Reading side-chain replacements in a minibinder against a lipocalin-like protein

Our target is a lipocalin-like domain-containing protein from Flavobacteriaceae. The site lies mostly on its strands, where acidic side chains are interspersed with aromatic and aliphatic ones.

The target sequence, possibly a single domain of the protein, is: MKKILLKINLLTLLTLVISCTENDDNSSNVDLIIGKWEYSTQYENDIQFTQNDCQPSTIEFTSNGNRTDKYYDQNLANECVLVDNVNLTWTKINNNTYQFNQNGDIYTENVTFENGNNKLILESSDDDGNGNVIIYKFVYNRIN

The starting binder, 63 residues long, is: SASALLRRMGFSADLDFEEMSPPRLRRLIAFFERHGSTGFMSAEERAAKLAEAERVLEERLAA

Folding the sequences together gives this model.
Amino acid sequence: MKKILLKINLLTLLTLVISCTENDDNSSNVDLIIGKWEYSTQYENDIQFTQNDCQPSTIEFTSNGNRTDKYYDQNLANECVLVDNVNLTWTKINNNTYQFNQNGDIYTENVTFENGNNKLILESSDDDGNGNVIIYKFVYNRIN
Amino acid sequence: SASALLRRMGFSADLDFEEMSPPRLRRLIAFFERHGSTGFMSAEERAAKLAEAERVLEERLAA
């Protein structure tokens, strides 16, 4: 009679092993956004603008879900200095949409990769207050 | 997010005009002038920010 109890326990163990399936599609190893990106240019409704005359801003995405933004601009003495160094978290929601969280400020942006995945385009939109849509595009080049 | 957009345009979320150089103030003023109200800033808030930035710029150029 003890042999039947051993067979039942073995079947239960196999069932538990089969139940351990991971269904996580957000593996950081496959995300093209991972890496360091350098500002190239920006657009508002297809009109081109530039940030400033200092070194380009950068965005770094890491596989652990962290994002670091660095921005340079002129101080009161007209010297280029680091004026913003921000840490955020990121999550891929779907193929073209990423969610960001900066200290509880949660927002999404559309993401496009171009030039063999060496160009990153971040797109968002807003209302101009007169019922017109402003489409913001920020263009970055991969540097690592 | 208003904070994220302002940051990408080169401005801190706090908009400390007294710490901004004249070129930086000019870029901020130009941004507000080409945008009326937005989803992140009312027309009244924008007008107040624009007026303050213009006042600081004028004072700095007069010094």

Every structure and every change in binding here is computed, not measured. Replacements are always in the binder, and each variant is built on and compared with the working design, meaning the best one so far.

At the outset, the binder's first helix lies against target Tyr107, Tyr136 and Phe138. Its second helix offers arginines to target Asp73 and Glu44, and its third reaches target Leu76.

Is predicted binding lower or higher after p.Ser21Gln and p.Arg60Gly together? Lower. In the starting design, loop residue Ser21 hydrogen-bonds to the backbone of target Gln74, and Arg60 in the third helix rests against target Leu76. Glutamine may be too long for the first contact, and glycine has no side chain for the second. The variant cannot be placed reliably on the target, however, so both explanations are conjecture.

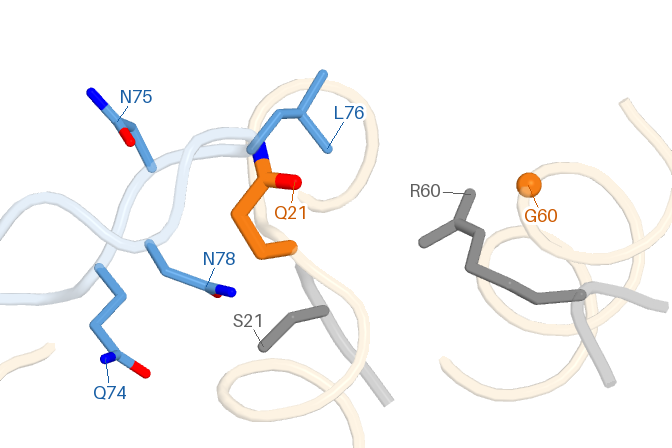
The replacements p.Ser21Gln and p.Arg60Gly, with old side chains gray, new ones orange, and target Gln74, Asn75, Leu76 and Asn78 blue. Here and below, any dashes link polar atoms that lie close in one sampled model; the discussion ignores those that don't recur across predictions.

Would passing over p.Leu5Tyr with p.Arg8Ser mean missing a better binder? No, predicted binding is about the same. In the first helix, Tyr5 keeps leucine's contact with target Tyr136, reaches target Phe138, and hydrogen-bonds to target Gln42 and Glu44. Ser8 gives up the salt bridge to target Glu109 but also removes a positive charge near target Arg67. Gains and losses may cancel, and we keep the starting design.

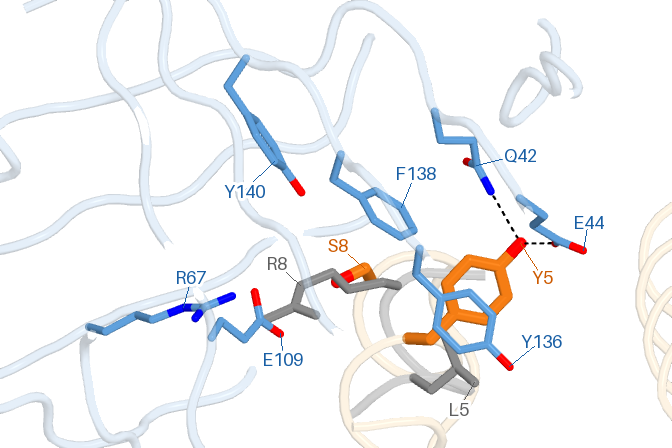
The replacements p.Leu5Tyr and p.Arg8Ser among target Gln42, Glu44, Arg67, Glu109, Tyr136 and Phe138.

Is the p.Ser21Lys variant predicted to bind more strongly? No, it appears to bind more weakly. No dependable bound arrangement emerges, so we cannot say what becomes of the hydrogen bond to target Gln74. Taken with the glutamine variant, this suggests that the loop needs a short side chain to approach the target's backbone.

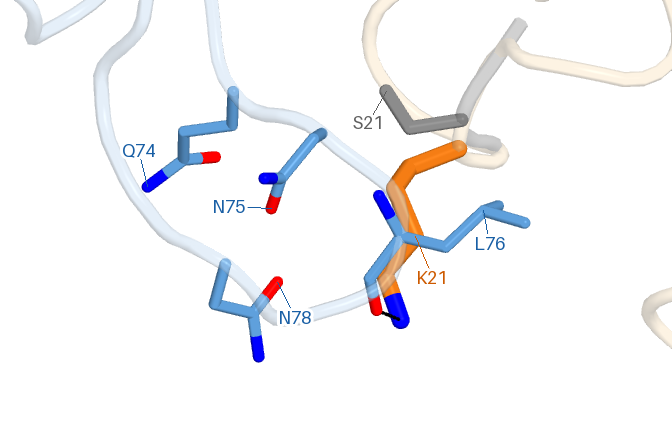
The replacement p.Ser21Lys beside target Gln74, Asn75, Leu76 and Asn78.

Suppose I claim that p.Arg24Ala with p.Ser37Ile beats the working design. Do you agree? You should disagree, as modelled binding is worse. Alanine in the second helix loses arginine's salt bridge to target Asp73 and its packing against target Val83. With isoleucine at 37, the binder's loop loses a backbone hydrogen bond to target Gly129, and binder Gly39 loses one to target Asp126. Either replacement could be responsible.

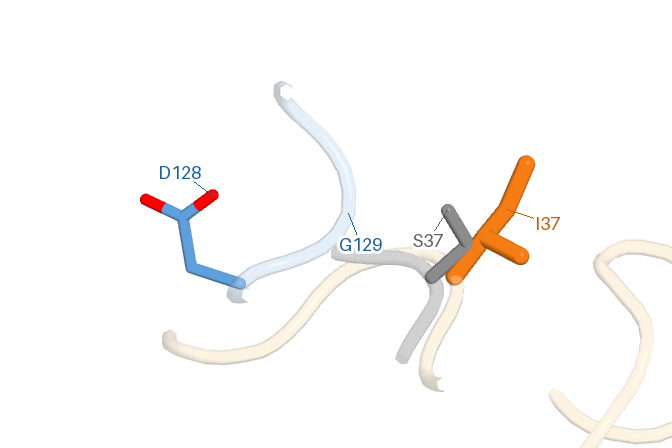
The replacement p.Ser37Ile beside target Asp128 and Gly129.

Would you call p.Met20Tyr beneficial, detrimental or neutral? Beneficial, with a large predicted gain. Methionine and tyrosine in this loop both merely graze target Leu76, so their contacts do not explain it. An aromatic ring is less flexible than a methionine chain and might steady the loop that carries Ser21, but that is an inference. Tyr20 joins the working design.

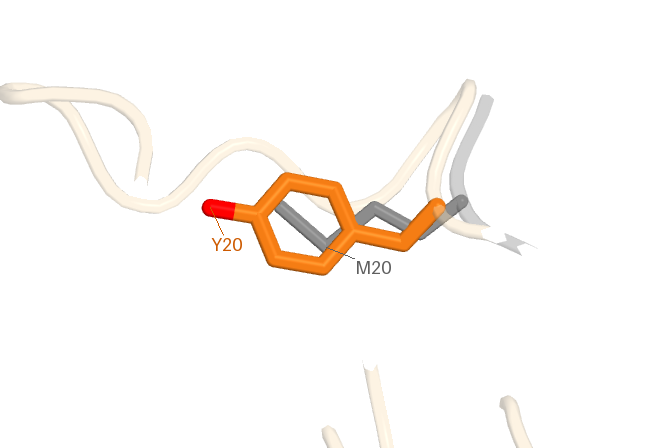
The replacement p.Met20Tyr, with no target residue near enough to draw.

Can you tell me whether p.Asp16Pro affects binding? It seems to, as predicted binding weakens sharply. Neither residue at this loop position has a lasting contact with the target. Elsewhere a few contacts appear, while binder Arg60 loses its packing against target Leu76. Proline restricts the backbone and lacks an amide hydrogen, so it may reshape the loop and disturb the interface from a distance.

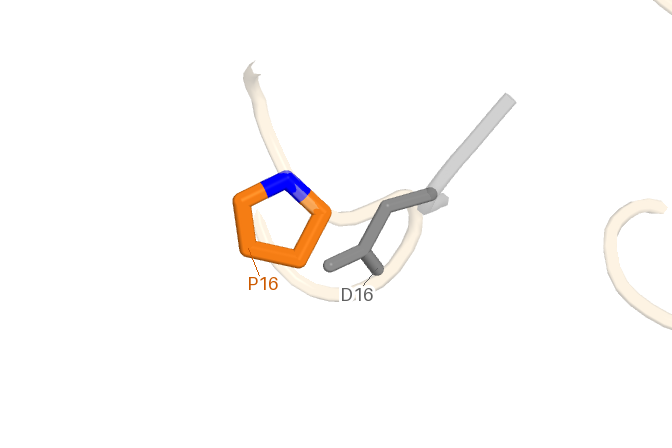
The replacement p.Asp16Pro, with no target residue within drawing range.

Does p.His35Lys leave computed binding lower or higher? Lower. His35, in the loop after the second helix, hydrogen-bonds to target Glu44 and lies against both it and target Ile134. Lysine retains only the isoleucine contact. A positive charge near a glutamate sounds attractive, but the compact ring apparently positions its hydrogen-bonding group better than the flexible chain does.

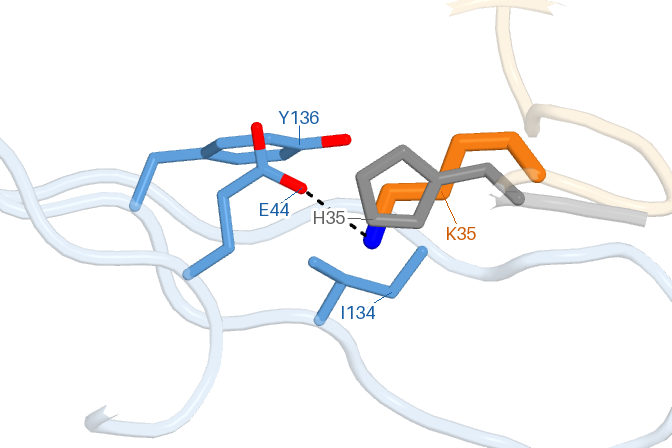
The replacement p.His35Lys with target Glu44, Ile134 and Tyr136.

If we set aside p.Ala13Pro with p.Asp16Pro, do we lose a better binder? No, predicted binding declines steeply. Neither loop position holds on to the target, before or after. Binder Ser12 gains a hydrogen bond to target Asp84, but binder Arg60 again leaves target Leu76. This resembles the result for Pro16 alone, so it tells us little about Pro13.

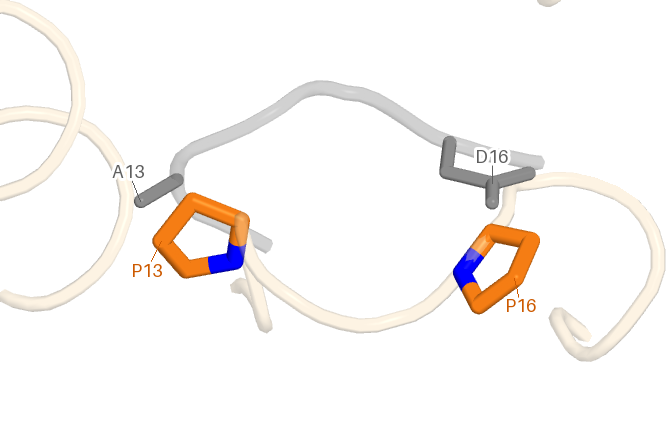
The replacements p.Ala13Pro and p.Asp16Pro, with no target residue close enough to show.

Should we expect p.Asp16Pro with p.Pro23Lys to bind more strongly? No, the variant appears weaker. Pro16 still has no steady partner, and position 23 in the second helix only brushes the target with either residue. Despite some new first-helix contacts, binder Met9 loses its packing against target Tyr136 and Phe138, and binder Ser21 its bond to target Gln74. Pro16 is a plausible culprit, though the lysine's effect is not isolated.

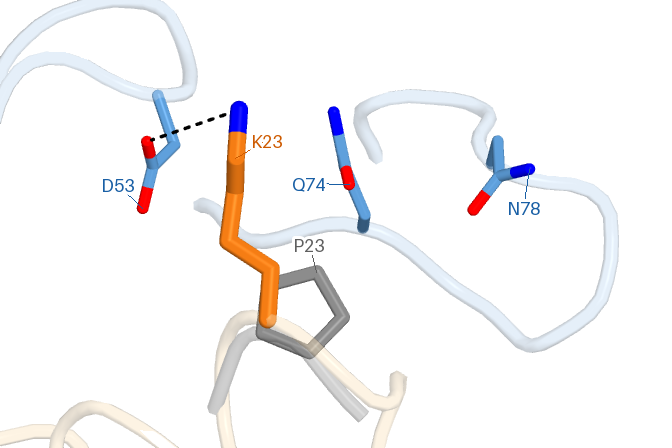
The replacement p.Pro23Lys near target Asp53, Gln74 and Asn78.

Would you agree that p.Phe40Asn makes a better binder? The prediction disagrees and has them about equal. Phe40 only skims target Asp126 from its loop, and asparagine makes no steady contact. Binder Gly39 loses a backbone bond to target Asp127, while binder Arg27 gains a bond to the backbone of target Gln51. The ring seems to contribute little here, and the working design is unchanged.

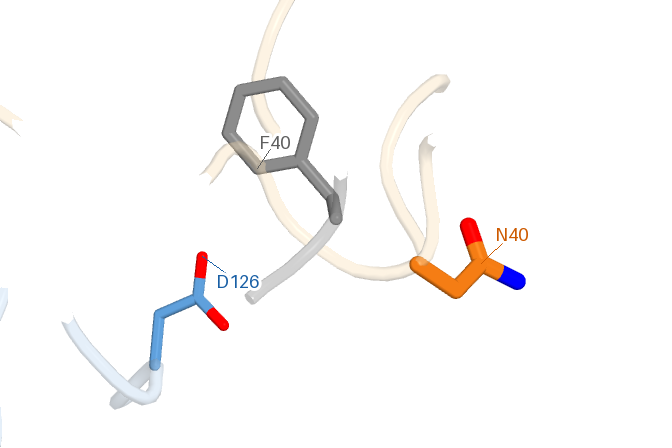
The replacement p.Phe40Asn beside target Asp126.

Which word fits p.Arg24His with p.Gly39Ser: beneficial, detrimental or neutral? Detrimental, by a wide predicted margin. His24 still touches target Asp73, but a hydrogen bond takes the place of the salt bridge. Ser39 bonds to target Asp126, whereas glycine's backbone engages both that residue and target Asp127. The loss of arginine's charge, of glycine's backbone freedom, or of both could account for it.

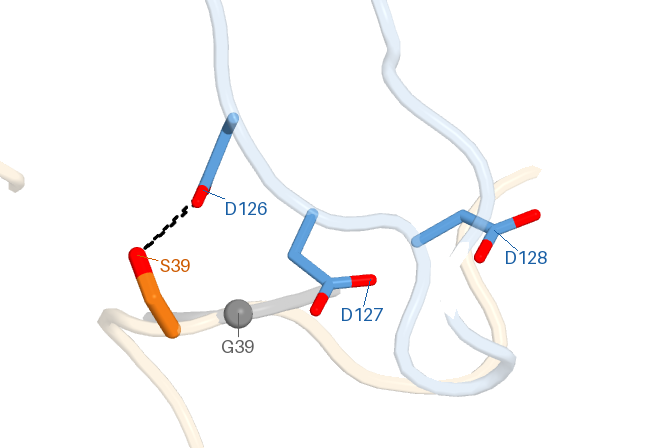
The replacement p.Gly39Ser with target Asp126, Asp127 and Asp128.

Does p.Leu5Asp with p.Arg7Lys alter binding? It seems to, and modelled binding is far weaker. Asp5 gives up leucine's packing against target Tyr136 and brings a negative charge close to target Glu109. Arg7 forms a salt bridge with target Asp69, lies against target Val86, and hydrogen-bonds to target Gln102 and Tyr107, while lysine scarcely touches the surface. Keeping the charge does not keep those contacts, although we cannot divide the blame between the replacements.

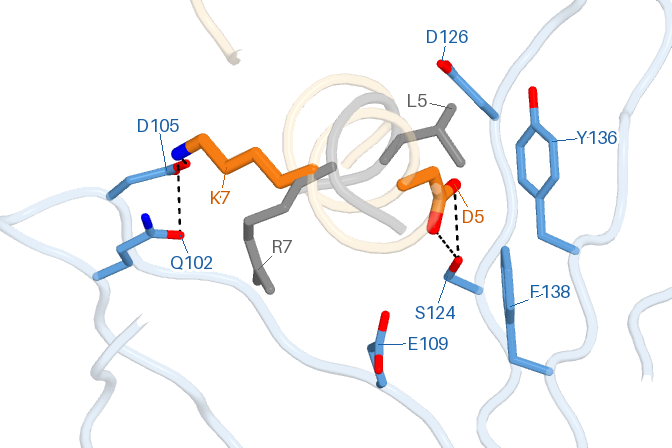
The replacements p.Leu5Asp and p.Arg7Lys among target Gln102, Asp105, Glu109, Tyr136 and Phe138.

After p.Glu19Trp and p.Tyr20Arg, is expected binding lower or higher? Lower. Both loop positions trade a glancing contact with target Leu76 for equally light ones around target Asp73. Some contacts appear elsewhere, but binder Met9 comes away from target Tyr136 and Phe138, and binder Ser21 bonds to target Asp73 instead of Gln74. Removing the favorable tyrosine may matter, though the bulky tryptophan could also contribute.

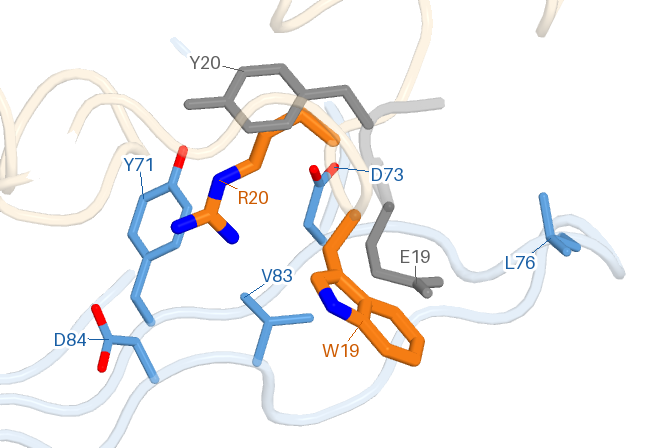
The replacements p.Glu19Trp and p.Tyr20Arg near target Tyr71, Asp73, Leu76, Val83 and Asp84.

Would dropping p.Arg8Gln cost us a better binder? No, it is predicted to bind about equally well. Glutamine exchanges the salt bridge to target Glu109 for a hydrogen bond and stays against target Phe138. A bond to target Ser124 goes, and a backbone bond to target Gln51 appears. Together with the earlier serine variant, this suggests that position 8 can do without its charge. The working design retains arginine.

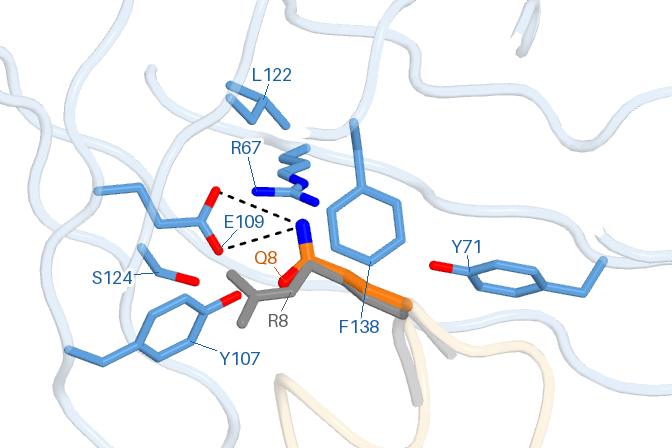
The replacement p.Arg8Gln among target Arg67, Glu109, Ser124 and Phe138.

Is p.Ala13Pro with p.Ser42Glu predicted to bind more strongly? Yes, it appears to. Neither loop position has a steady target contact before or after. Binder Phe40, however, now nestles against target Asp126 and bonds to it through the backbone, while binder Gly39 loses its bond to target Asp127. An indirect effect on loop shape is plausible, but neither replacement can take the credit alone. Both join Tyr20 in the working design.

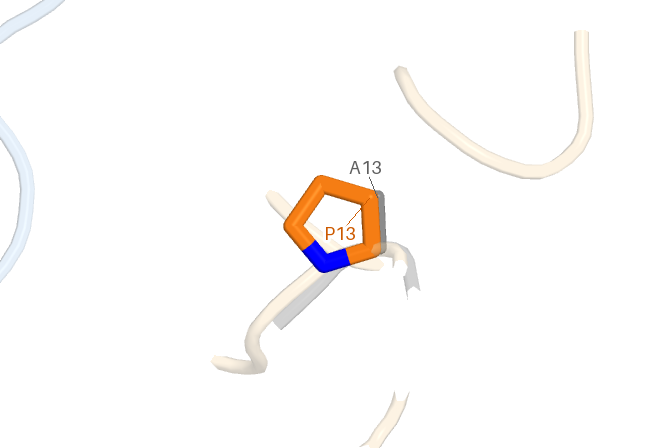
The replacement p.Ala13Pro, with no target residue near enough to appear.

If I say that p.Arg27Gln improves on the working design, do you agree? You should not, since computed binding is worse. Arg27 in the second helix lies against target Asn52 and forms a salt bridge with target Asp73. Glutamine contacts target Gln51 and the backbone of target Asn52 but cannot replace the charge pairing, which probably matters. Binder Arg7 also rearranges, losing its links to target Asp69 and Gln102.

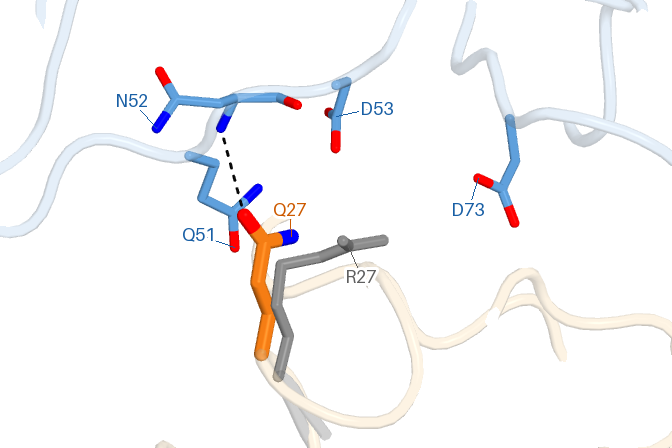
The replacement p.Arg27Gln with target Gln51, Asn52, Asp53 and Asp73.

Is p.Arg60Gln beneficial, detrimental or neutral? Strongly detrimental, according to the prediction. Arg60 leans on target Leu76, which the shorter glutamine hardly reaches. Arginine's long carbon stem can serve as a packing surface, and it may anchor the third helix here. Distant contacts shift too: binder Phe31 loses target Tyr136 as binder His35 gains it, and binder Ser37 loses its bond to target Asp128.

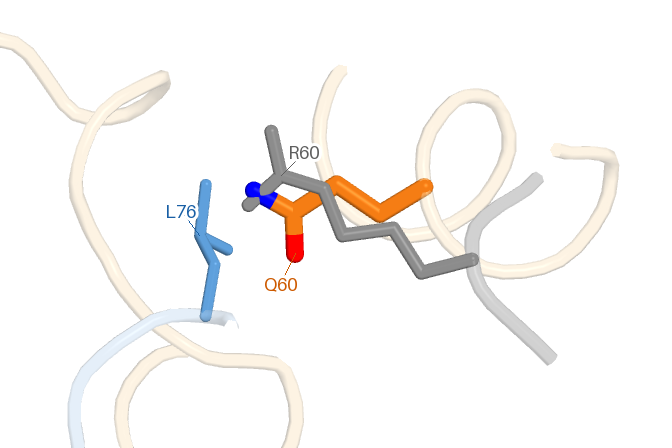
The replacement p.Arg60Gln beside target Leu76.

Does p.Arg7His make a difference to binding? It seems to, as predicted binding weakens. Histidine stays against target Val86, hydrogen-bonds to target Asp69 and Asp84, and avoids the like charge of target Arg67. Yet it forfeits the salt bridge to target Asp69 and the bond to target Gln102. Considering lysine as well, we can infer that this position benefits from arginine's combination of charge, reach and hydrogen-bond donors.

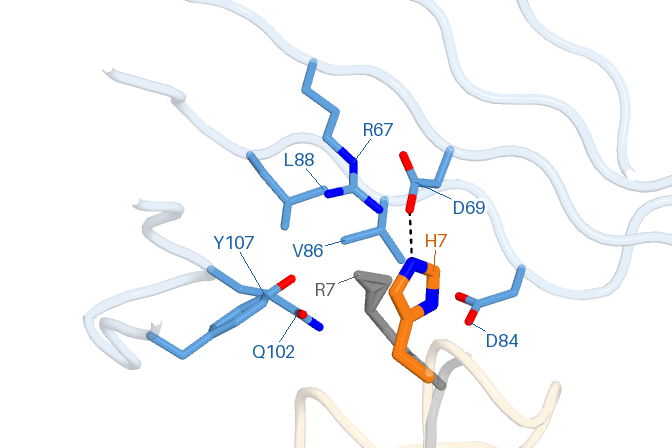
The replacement p.Arg7His among target Arg67, Asp69, Asp84, Val86 and Gln102.

Is modelled binding lower or higher with p.Ser3Leu? Lower. Either residue at this first-helix position only grazes target Asp105, so local contacts offer no clear reason. Binder Arg7 moves its salt bridge from target Asp69 to Asp84, and binder Arg27 shifts from target Asn52 to Gln51. The larger, nonpolar side chain may nudge the binder into a less favorable seat.

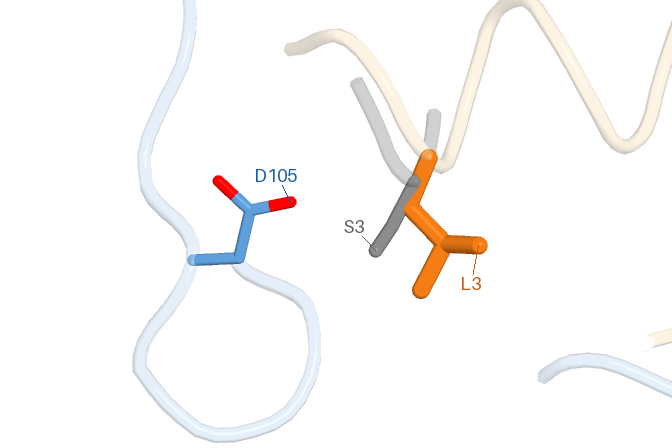
The replacement p.Ser3Leu beside target Asp105.

The best design overall carries p.Ala13Pro, p.Met20Tyr and p.Ser42Glu. It is predicted to bind far better than the start, with a confidently modelled interface, though whether it really binds is unknown.

Its sequence is: SASALLRRMGFSPDLDFEEYSPPRLRRLIAFFERHGSTGFMEAEERAAKLAEAERVLEERLAA

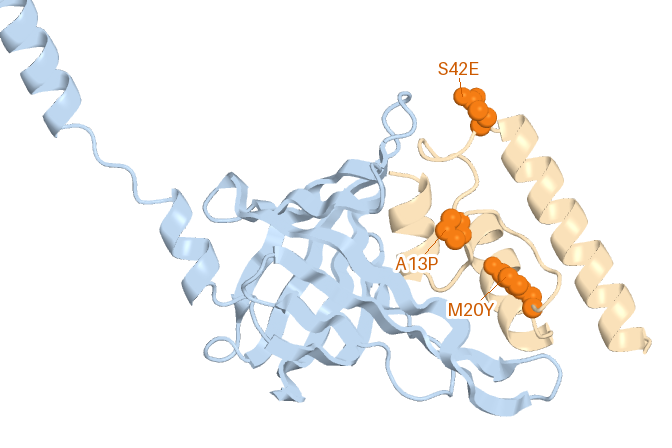
The whole final complex, with the target pale blue, the binder pale orange, and side chains that differ from the start as orange spheres.

So what does this target want from a binder? The predictions favor arginines that reach its acidic groups: binder Arg7 at target Asp69, and binder Arg27, probably with Arg24, at target Asp73. They also favor histidine at 35 against target Glu44, a small serine at 21 for the backbone of target Gln74, and a long arginine at 60 against target Leu76. Nonpolar binder residues Ala4, Leu5, Met9 and Phe31 cover the target's aromatic side chains, and binder Arg34 pairs with target Glu44, though none of these is tested alone. Binder position 8 tolerates glutamine, and 40 tolerates asparagine, at least before Pro13 and Glu42 are added.

The predicted gains come from loop residues with little direct contact: tyrosine at 20, and proline at 13 together with glutamate at 42. The predictions argue against proline at 16, leucine at 3, long side chains at 21, and shortening the arginines at 7, 27 and 60. On the weaker evidence of paired replacements, they also favor keeping glycine at 39 and avoiding an acidic residue at 5, close to target Glu109.